# A nanobody against the helical face of FliT

How do you grip a surface that is oily in one place and charged right next door? Our site on the flagellar protein FliT, from Porticoccaceae, mixes methionines, leucines and phenylalanines with glutamates and arginines, mostly on helices. A binder has to cover the first kind without stranding the second. Every structure and outcome we discuss is computed, not measured.

Here is the target: MNREQIESRERRLEQVIALSQEMLDSADRGQWDEFVSLEQRRRPDMLACFDLPVSATEAPRVRAHIEQLMALNERLTTVLQTAREESARQFRNLQKGRSAVHAYASAG

And here is the starting nanobody, our first lead: QVQLVESGGGLVQAGGSLRLSCAASGSTSDIFLMGWYRQAPGKQRELVAVILRSGSTIYADSVEGRSTISSDNAKNTVYLQLSSLKPEDTAVYYCNAQDMGNLIVRGDSGYWGQGTQVTVSS

Predicted complex (target, then binder):
Amino acid sequence: MNREQIESRERRLEQVIALSQEMLDSADRGQWDEFVSLEQRRRPDMLACFDLPVSATEAPRVRAHIEQLMALNERLTTVLQTAREESARQFRNLQKGRSAVHAYASAG
Amino acid sequence: QVQLVESGGGLVQAGGSLRLSCAASGSTSDIFLMGWYRQAPGKQRELVAVILRSGSTIYADSVEGRSTISSDNAKNTVYLQLSSLKPEDTAVYYCNAQDMGNLIVRGDSGYWGQGTQVTVSS
């Protein structure tokens, strides 16, 4: 592995971190189409970052980026789980409302 | 989904050695990183060692020169050999895997084992 490939990995790791942050921002705005698009962009960079050997010189920086990425992935997982729970709760409330109307309408 | 099972922990005298194992099962083809973390009582979980898809290894400064992470891809198993153990290495050691799978569909991008206790007596 040469110096150009090492520098390219660092740029890709920084891009993965930036995309992950944009995903959190998009979730805060409720922009789930953007969230999905950002994830699709993020995946190739993640693959490229970890397919090449890591030298001893770059290892501390790569370690720091891995820790950042793991923390961001945990936050992203939490955000997705929260969104799923909210959607499920809203669906259950619609079902309860629909059932109550049906029971009320047929009480005659 | 990926399941991780750790083994190999135990009680060891200072200066001794242990080999920890982490067997991964399930949908493992998208894993880009496997590794070991540890957590001592009252402290934050910290990285010990990771192995990447490329085979490259990265170690925390606290264990560099005293640990070796390796993998057996045929068994989907990662090993952590700890040597010259010190009382401060006492912790629960956790295996972790990070995957590139569909975060949107699965809602997960990382998997943790239940941990294995390592206790180093002086």
């Amino acid at each position: 592995m040469n110096r150009e490939q090492i520098e390219s990995r660092e740029r890709r790791l920084e891009q993965v971190i930036a995309l992950s942050q944009e995903m959190l921002d998009s979730a805060d705005r409720g922009q789930w189409d953007e969230f999905v698009s950002l994830e699709q962009r993020r995946r190739p960079d993640m693959l490229a970052c970890f397919d090449l050997p890591v030298s001893a010189t770059e290892a501390p920086r790569v370690r720091a980026h891995i820790e950042q990425l793991m923390a961001l992935n945990e936050r992203l997982t939490t955000v997705l789980q929260t969104a799923r729970e909210e959607s499920a709760r809203q669906f259950r409330n619609l079902q309860k409302g629909r059932s109550a109307v049906h029971a009320y309408a047929s009480a005659g | 989904q990926v399941q991780l099972v750790e083994s190999g922990g135990g009680l060891v005298q200072a200066g001794g050695s242990l080999r920890l194992s982490c067997a991964a099962s399930g949908s493992t083809s998208d894993i880009f990183l496997m590794g070991w973390y540890r957590q001592a009582p009252g402290k934050q979980r910290e990285l010990v060692a990771v192995i990447l898809r490329s085979g490259s290894t990265i170690y925390a400064d606290s264990v560099e020169g005293r640990s070796t992470i390796s993998s057996d891809n045929a068994k989907n198993t990662v090993y952590l050999q700890l040597s010259s153990l010190k009382p401060e290495d006492t912790a629960v050691y956790y295996c972790n895997a990070q995957d590139m799978g569909n975060l949107i569909v699965r809602g997960d991008s990382g998997y943790w084992g239940q941990g294995t206790q390592v206790t180093v007596s002086s």

Numbering runs sequentially along each chain, with no antibody scheme. Changes are always in the nanobody, and the residues they touch are FliT's. Each mutant is built on the current lead and compared with it.

## CDR2 and the arms of CDR3

We begin with Y59E+N96Y+G107V. Y59's backbone hydrogen-bonds to target R63, while N96 grazes M70 and G107 skims the helix around Q81. Carrying these changes, the modelled complex appears far less stable than the current lead. No reliable pose emerges, so we cannot single out a cause.

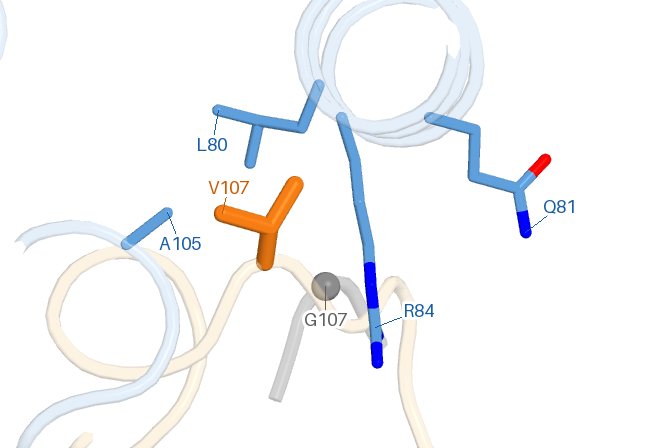
G107V near target L80, Q81 and R84, with the old side chain gray, the new one orange and target residues blue. The close-ups each come from a single predicted structure, whose polar contacts are dashed; only those that persist from model to model count as bonds in the text.

Next is F32Y+S54G+I104E. F32 rests on target F50, S54 hydrogen-bonds to the backbone of F50 and L52, and I104 lies against F35, V36 and E39. Following these changes, the nanobody is predicted to bind about as strongly as before. Y32 extends to target M46 and L69, but G54 keeps only the F50 bond, and E104 sits near the like-charged E39. Gains and losses may cancel, and the lead stays.

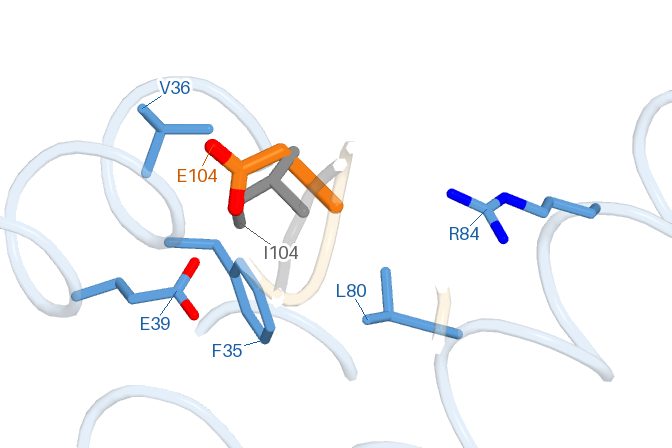
I104E beside target F35, V36 and E39.

Now take S56N+I58N+Y59F. S56 hydrogen-bonds to the backbone of target V54, I58 covers V62 and R63, and Y59 holds R63. With these changes, the complex is expected to form far less readily. There is no dependable pose, though a polar asparagine plausibly suits valine's surface poorly.

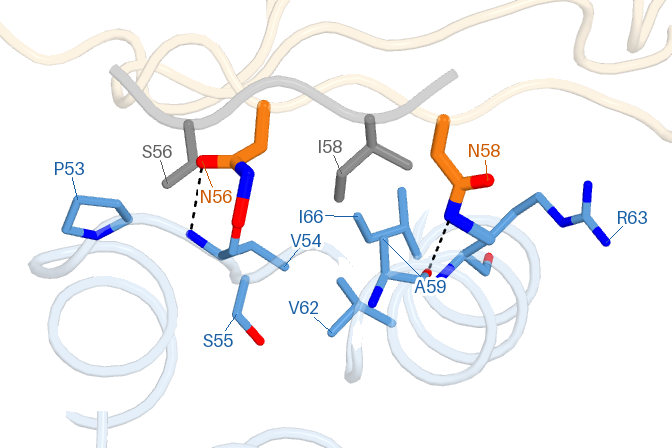
I58N and S56N near target V54, V62 and R63.

In L33N+I104L, we replace the leucine on target I66 and the isoleucine on F35, V36 and E39. This appears to have little effect on predicted binding. L104 preserves its contacts and N33 makes no lasting ones, suggesting that the I66 contact is dispensable here.

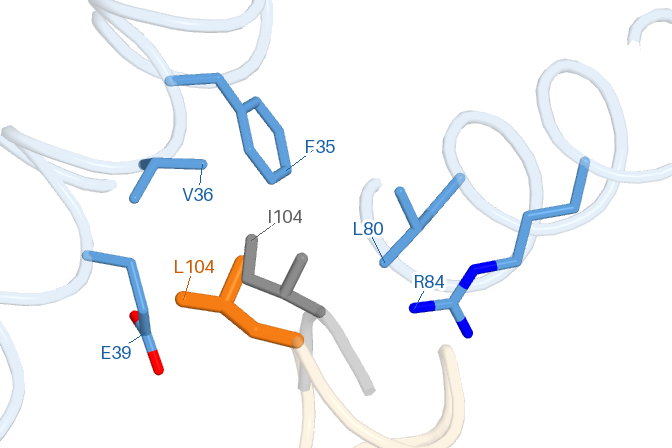
I104L against target F35, V36 and E39.

S56G+Y59F+N102S+D108E alters the residues bonded to target V54 and R63, plus two that brush R43 and T77. Predicted affinity is essentially unaltered. G56 nearly lets go of V54, S102 bonds to target E39, and F59 retains the R63 bond, which needs only backbone. That shifts suspicion for the earlier CDR2 loss toward the asparagines.

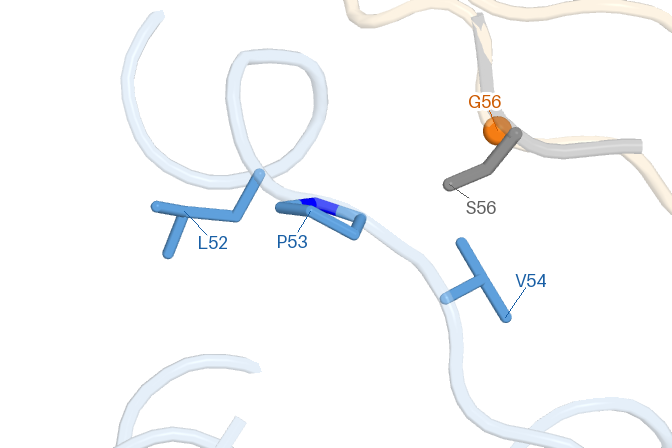
S56G beside target L52, P53 and V54.

## The CDR3 tip and the CDR2 turn

Consider L52I+L103I, where the leucines touch target F50 and L80, respectively. The computation places this mutant above the current lead, and we carry both changes forward. I52 stays on F50, while I103 keeps L80 and adds packing and a backbone hydrogen bond to E39. Branching nearer the backbone may settle the loop, although neither change is tested alone.

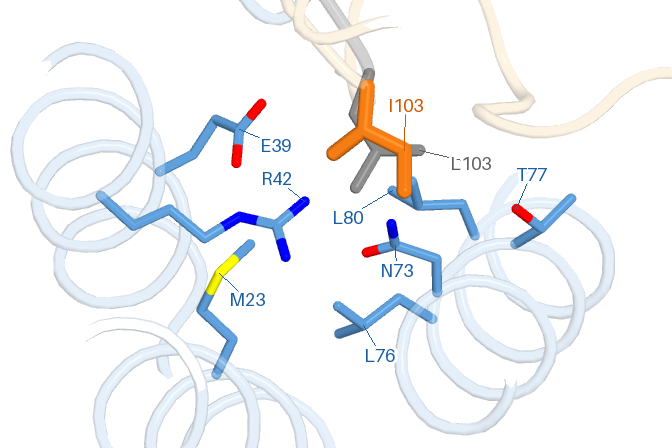
L103I among target E39, L76, T77 and L80.

Then comes Q98K+V105Y. Q98 leans on target M70, and V105 only brushes R84. Carrying this pair, the predicted complex appears much less stable. The model finds no convincing arrangement; burying a lysine against methionine is one possible cost.

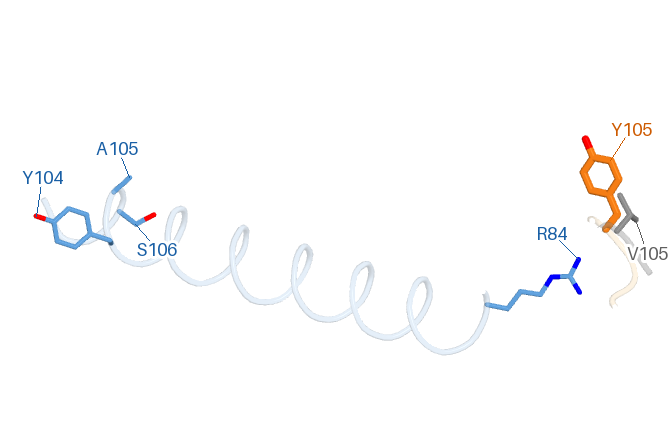
V105Y near target R84 and Y104.

In R53Y+I58Y+D108V, R53 starts out on target L47 and salt-bridged to D51, I58 on V62 and R63, and D108 on T77. Following these changes, the nanobody is predicted to bind far more weakly. The pose is uncertain, but losing the salt bridge or crowding position 58 could each be responsible.

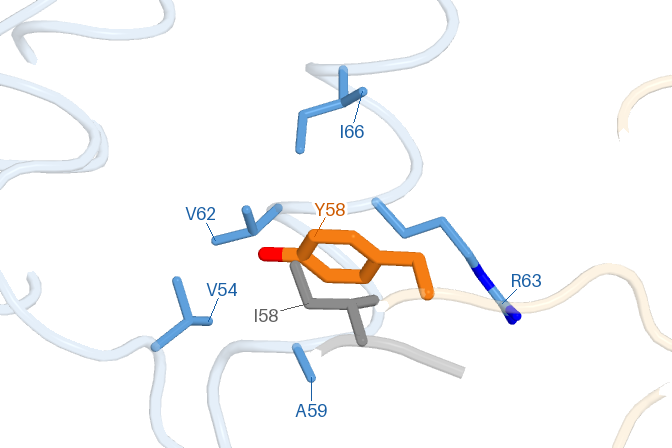
I58Y near target V62, R63 and I66.

We turn to S54H+S56R+N102A+I103L. The serines bond to the target backbone from F50 to V54, N102 touches R43, and I103 spans E39 and L80. With these changes, the complex is expected to form much less readily. Without a trustworthy pose, we can only suspect that histidine and arginine are too bulky for so close a backbone approach.

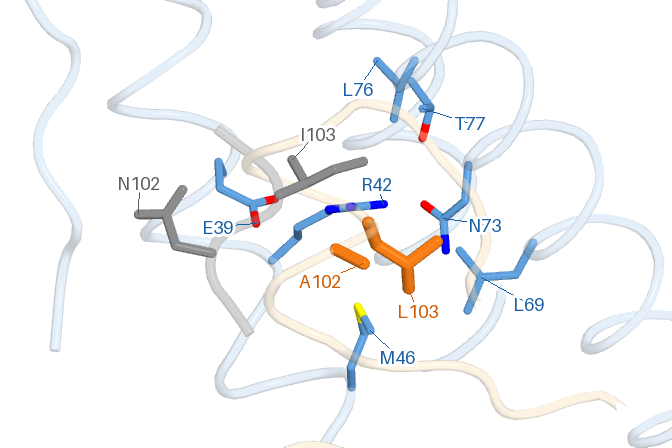
I103L and N102A, laid onto the lead's pose, near target E39, R42 and M46.

Next is I52V+G101Q+N102E+I104F. I52 sits on target F50, G101 and N102 lie by R43, and I104 covers F35, V36 and E39. These changes appear to leave predicted binding about where it was. V52 keeps F50, Q101 finds no stable partner, and F104 reaches target W32 and L80. E102, however, approaches the negative E39, perhaps offsetting the extra packing. The lead stands.

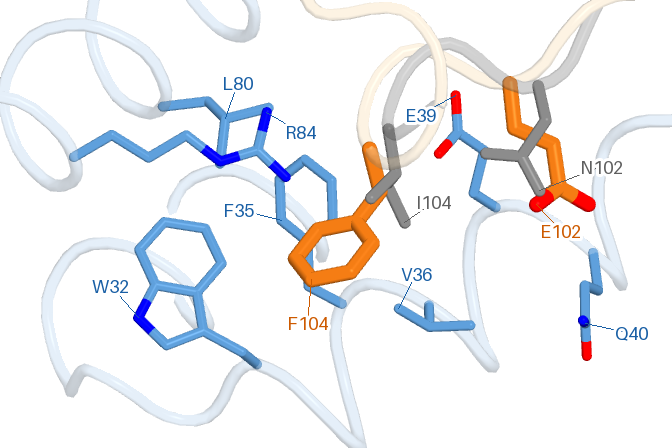
I104F and N102E near target W32, F35, V36 and E39.

## Around target F50 and V54

S56Y+G107H replaces the serine bonded to target V54 and the glycine skimming T77 and R84. Predicted affinity is compromised. H107 meets R84, and Y56 spreads over V54, A59, R63 and I66, but the V54 hydrogen bond goes and binder I58 loses target V62. Since glycine at 56 was tolerated without that bond, crowding seems the likelier explanation.

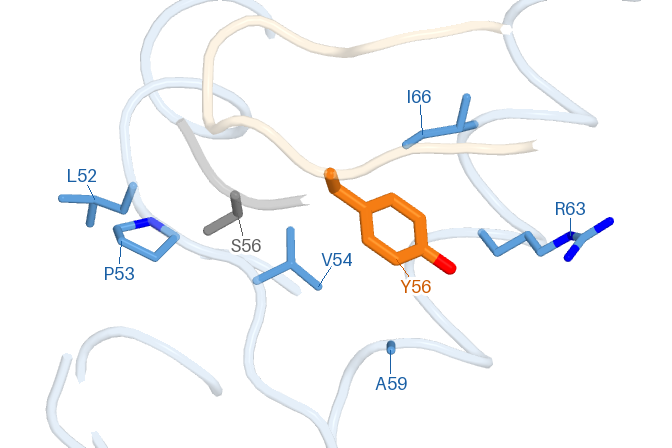
S56Y among target V54, A59, R63 and I66.

Now F32S+S54L+I58E, which alters the ring on target F50, the serine bonded to F50 and L52, and the isoleucine over V62 and R63. The computation puts it far below the current lead. No pose is secure, but stripping two hydrophobic contacts is a plausible cause, even with an arginine nearby for the glutamate.

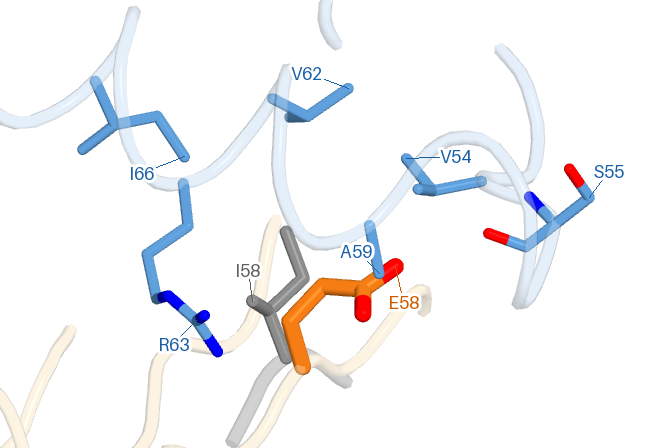
I58E, laid onto the lead's pose, near target V62, R63 and I66.

In F32N+I52L+S109R, both F32 and I52 begin on target F50, and S109 hydrogen-bonds to N73. Carrying these changes, the modelled complex appears far less stable. N32 and L52 still touch F50, but R109 trades N73 for T77, and binder M100 loses target R43 and L47. A small amide probably covers F50 poorly, though the CDR3 shift could matter too.

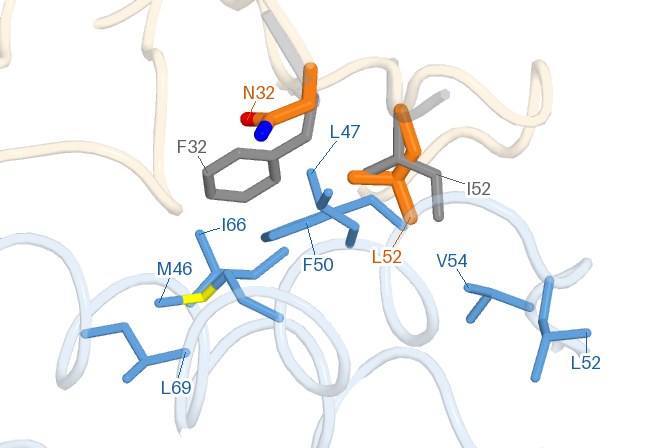
I52L and F32N around target F50, with M46 and L69 nearby.

Then we have F32Y+M100A+V105Q+S109A. F32 touches target F50, M100 holds R43 and L47, V105 grazes R84, and S109 bonds to N73. Following these changes, the nanobody is predicted to bind more strongly, so this becomes the lead. Y32 adds target M46 and L69, A100 fits against M46 and L47, A109 stays on N73, and Q105 remains peripheral. Binder D30 also pairs with target R43, and binder Q98 bonds to N73. Fuller coverage around F50 may help, but F32Y was in an earlier neutral mutant, so we cannot credit it alone.

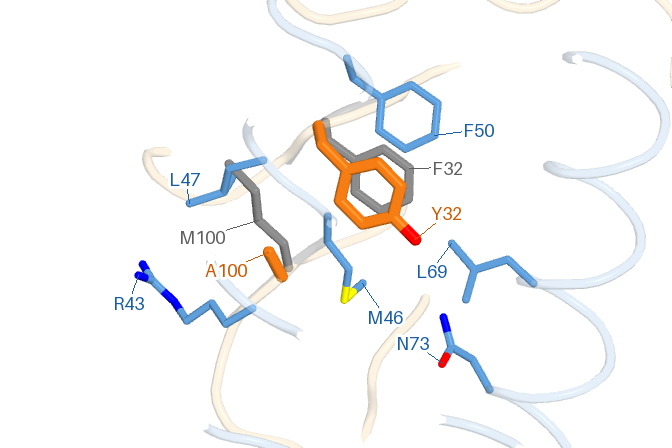
F32Y and M100A near target M46, L47, F50 and L69.

## The end of CDR3 and the M70–R84 helix

Take L33M+D108R+G110S. L33 rests on target I66, D108 grazes T77, and G110 has no regular partner. With these changes, the complex is expected to form more readily, and all three go forward. M33 spans target I66 and M70, and R108 lies against T77. Binder S110 and W112 hydrogen-bond to target E74, and binder G107's backbone to Q81. Together, these probably fasten the loop along the helix.

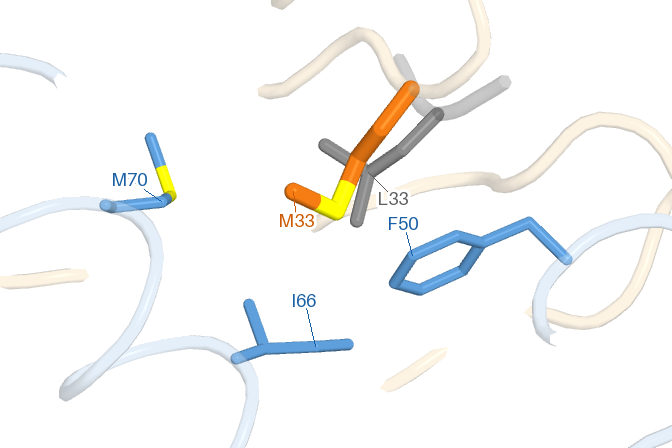
L33M beside target F50, I66 and M70.

In S54T+R106T+G107F, S54 starts bonded to target F50 and L52, R106 brushes R84, and G107 holds Q81. The changes appear to make little difference to predicted binding, so the lead stays. T54 loses its hydrogen bonds and T106 only skims Q81. F107 keeps the Q81 bond and adds L80 and R84, which may compensate.

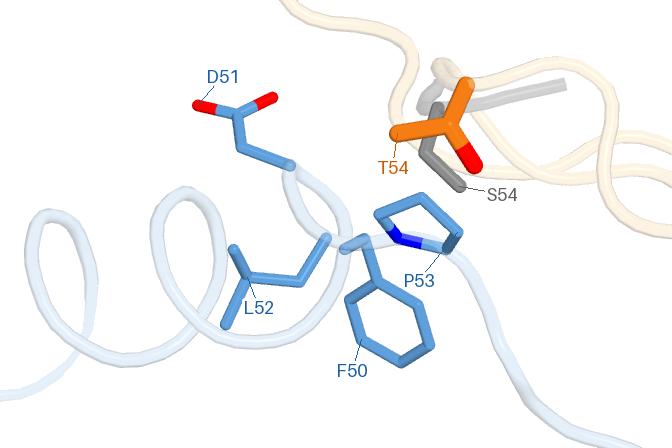
S54T beside target F50, D51, L52 and P53.

Y59R+R108L replaces the tyrosine bonded to target R63 and the arginine on T77. Predicted affinity is reduced. L108 keeps T77, but R59 drifts from R63, perhaps through charge repulsion, and binder G107 loses its bond to target Q81.

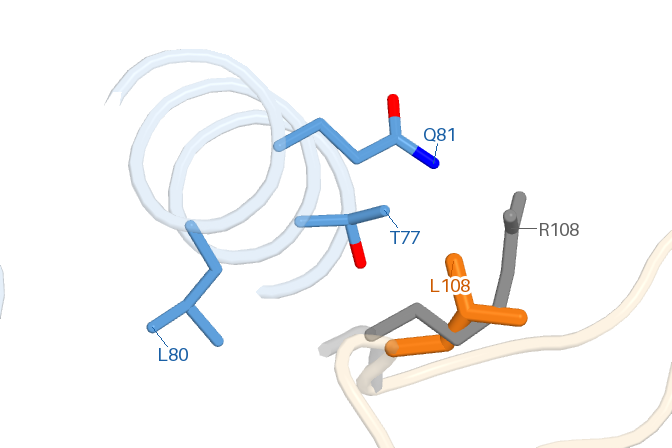
R108L near target T77, L80 and Q81.

Now consider I58V+I104L+R106N+S110P. I58 covers target V62 and R63, I104 covers F35, V36 and L80, R106 brushes R84, and S110 bonds to E74. The computation places this mutant below the current lead. L104 keeps its partners and N106 makes no lasting contact. V58 no longer reaches V62, P110 cannot donate a hydrogen bond to E74, and the Q81 bond disappears. Any of these losses could contribute.

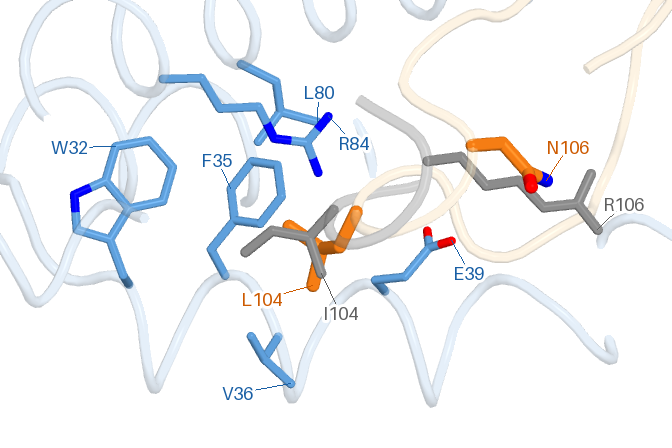
I104L and R106N near target F35, V36, L80 and R84.

## The whole interface

The best design carries F32Y+L33M+L52I+M100A+L103I+V105Q+D108R+S109A+G110S. It has a confidently modelled interface and is predicted to bind far better than the start.

Its sequence is: QVQLVESGGGLVQAGGSLRLSCAASGSTSDIYMMGWYRQAPGKQRELVAVIIRSGSTIYADSVEGRSTISSDNAKNTVYLQLSSLKPEDTAVYYCNAQDAGNIIQRGRASYWGQGTQVTVSS

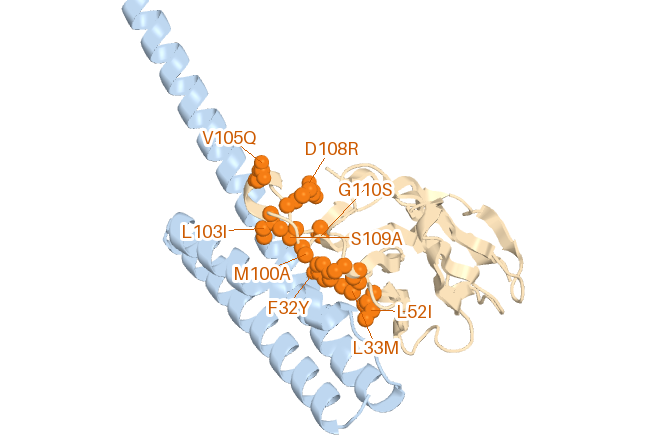
The final complex, with FliT pale blue, the nanobody pale orange and side chains that differ from the start as orange spheres.

So what does FliT want? Because changes came in groups, we read tendencies. The predictions favor covering its oily patches: an aromatic at binder 32 and a branched hydrophobe at 52 over target F50, methionine at 33 across I66 and M70, and isoleucine at 103 between E39 and L80. Binder 104, by target F35 and V36, is more forgiving. Isoleucine at 58 looks worth keeping, since every mutant replacing it fares worse.

Around those patches, the predictions favor polar partners: binder D30, R53 and D61 opposite target R43, D51 and R63, serine at 110 for E74, and CDR3 backbone bonds to E39, Q81 and R84. They favor small residues at binder 54 and 56, where CDR2 hugs the target's backbone. They argue against bulk there, against small polar residues at 32, and against trading the aromatic at 59 for a charge.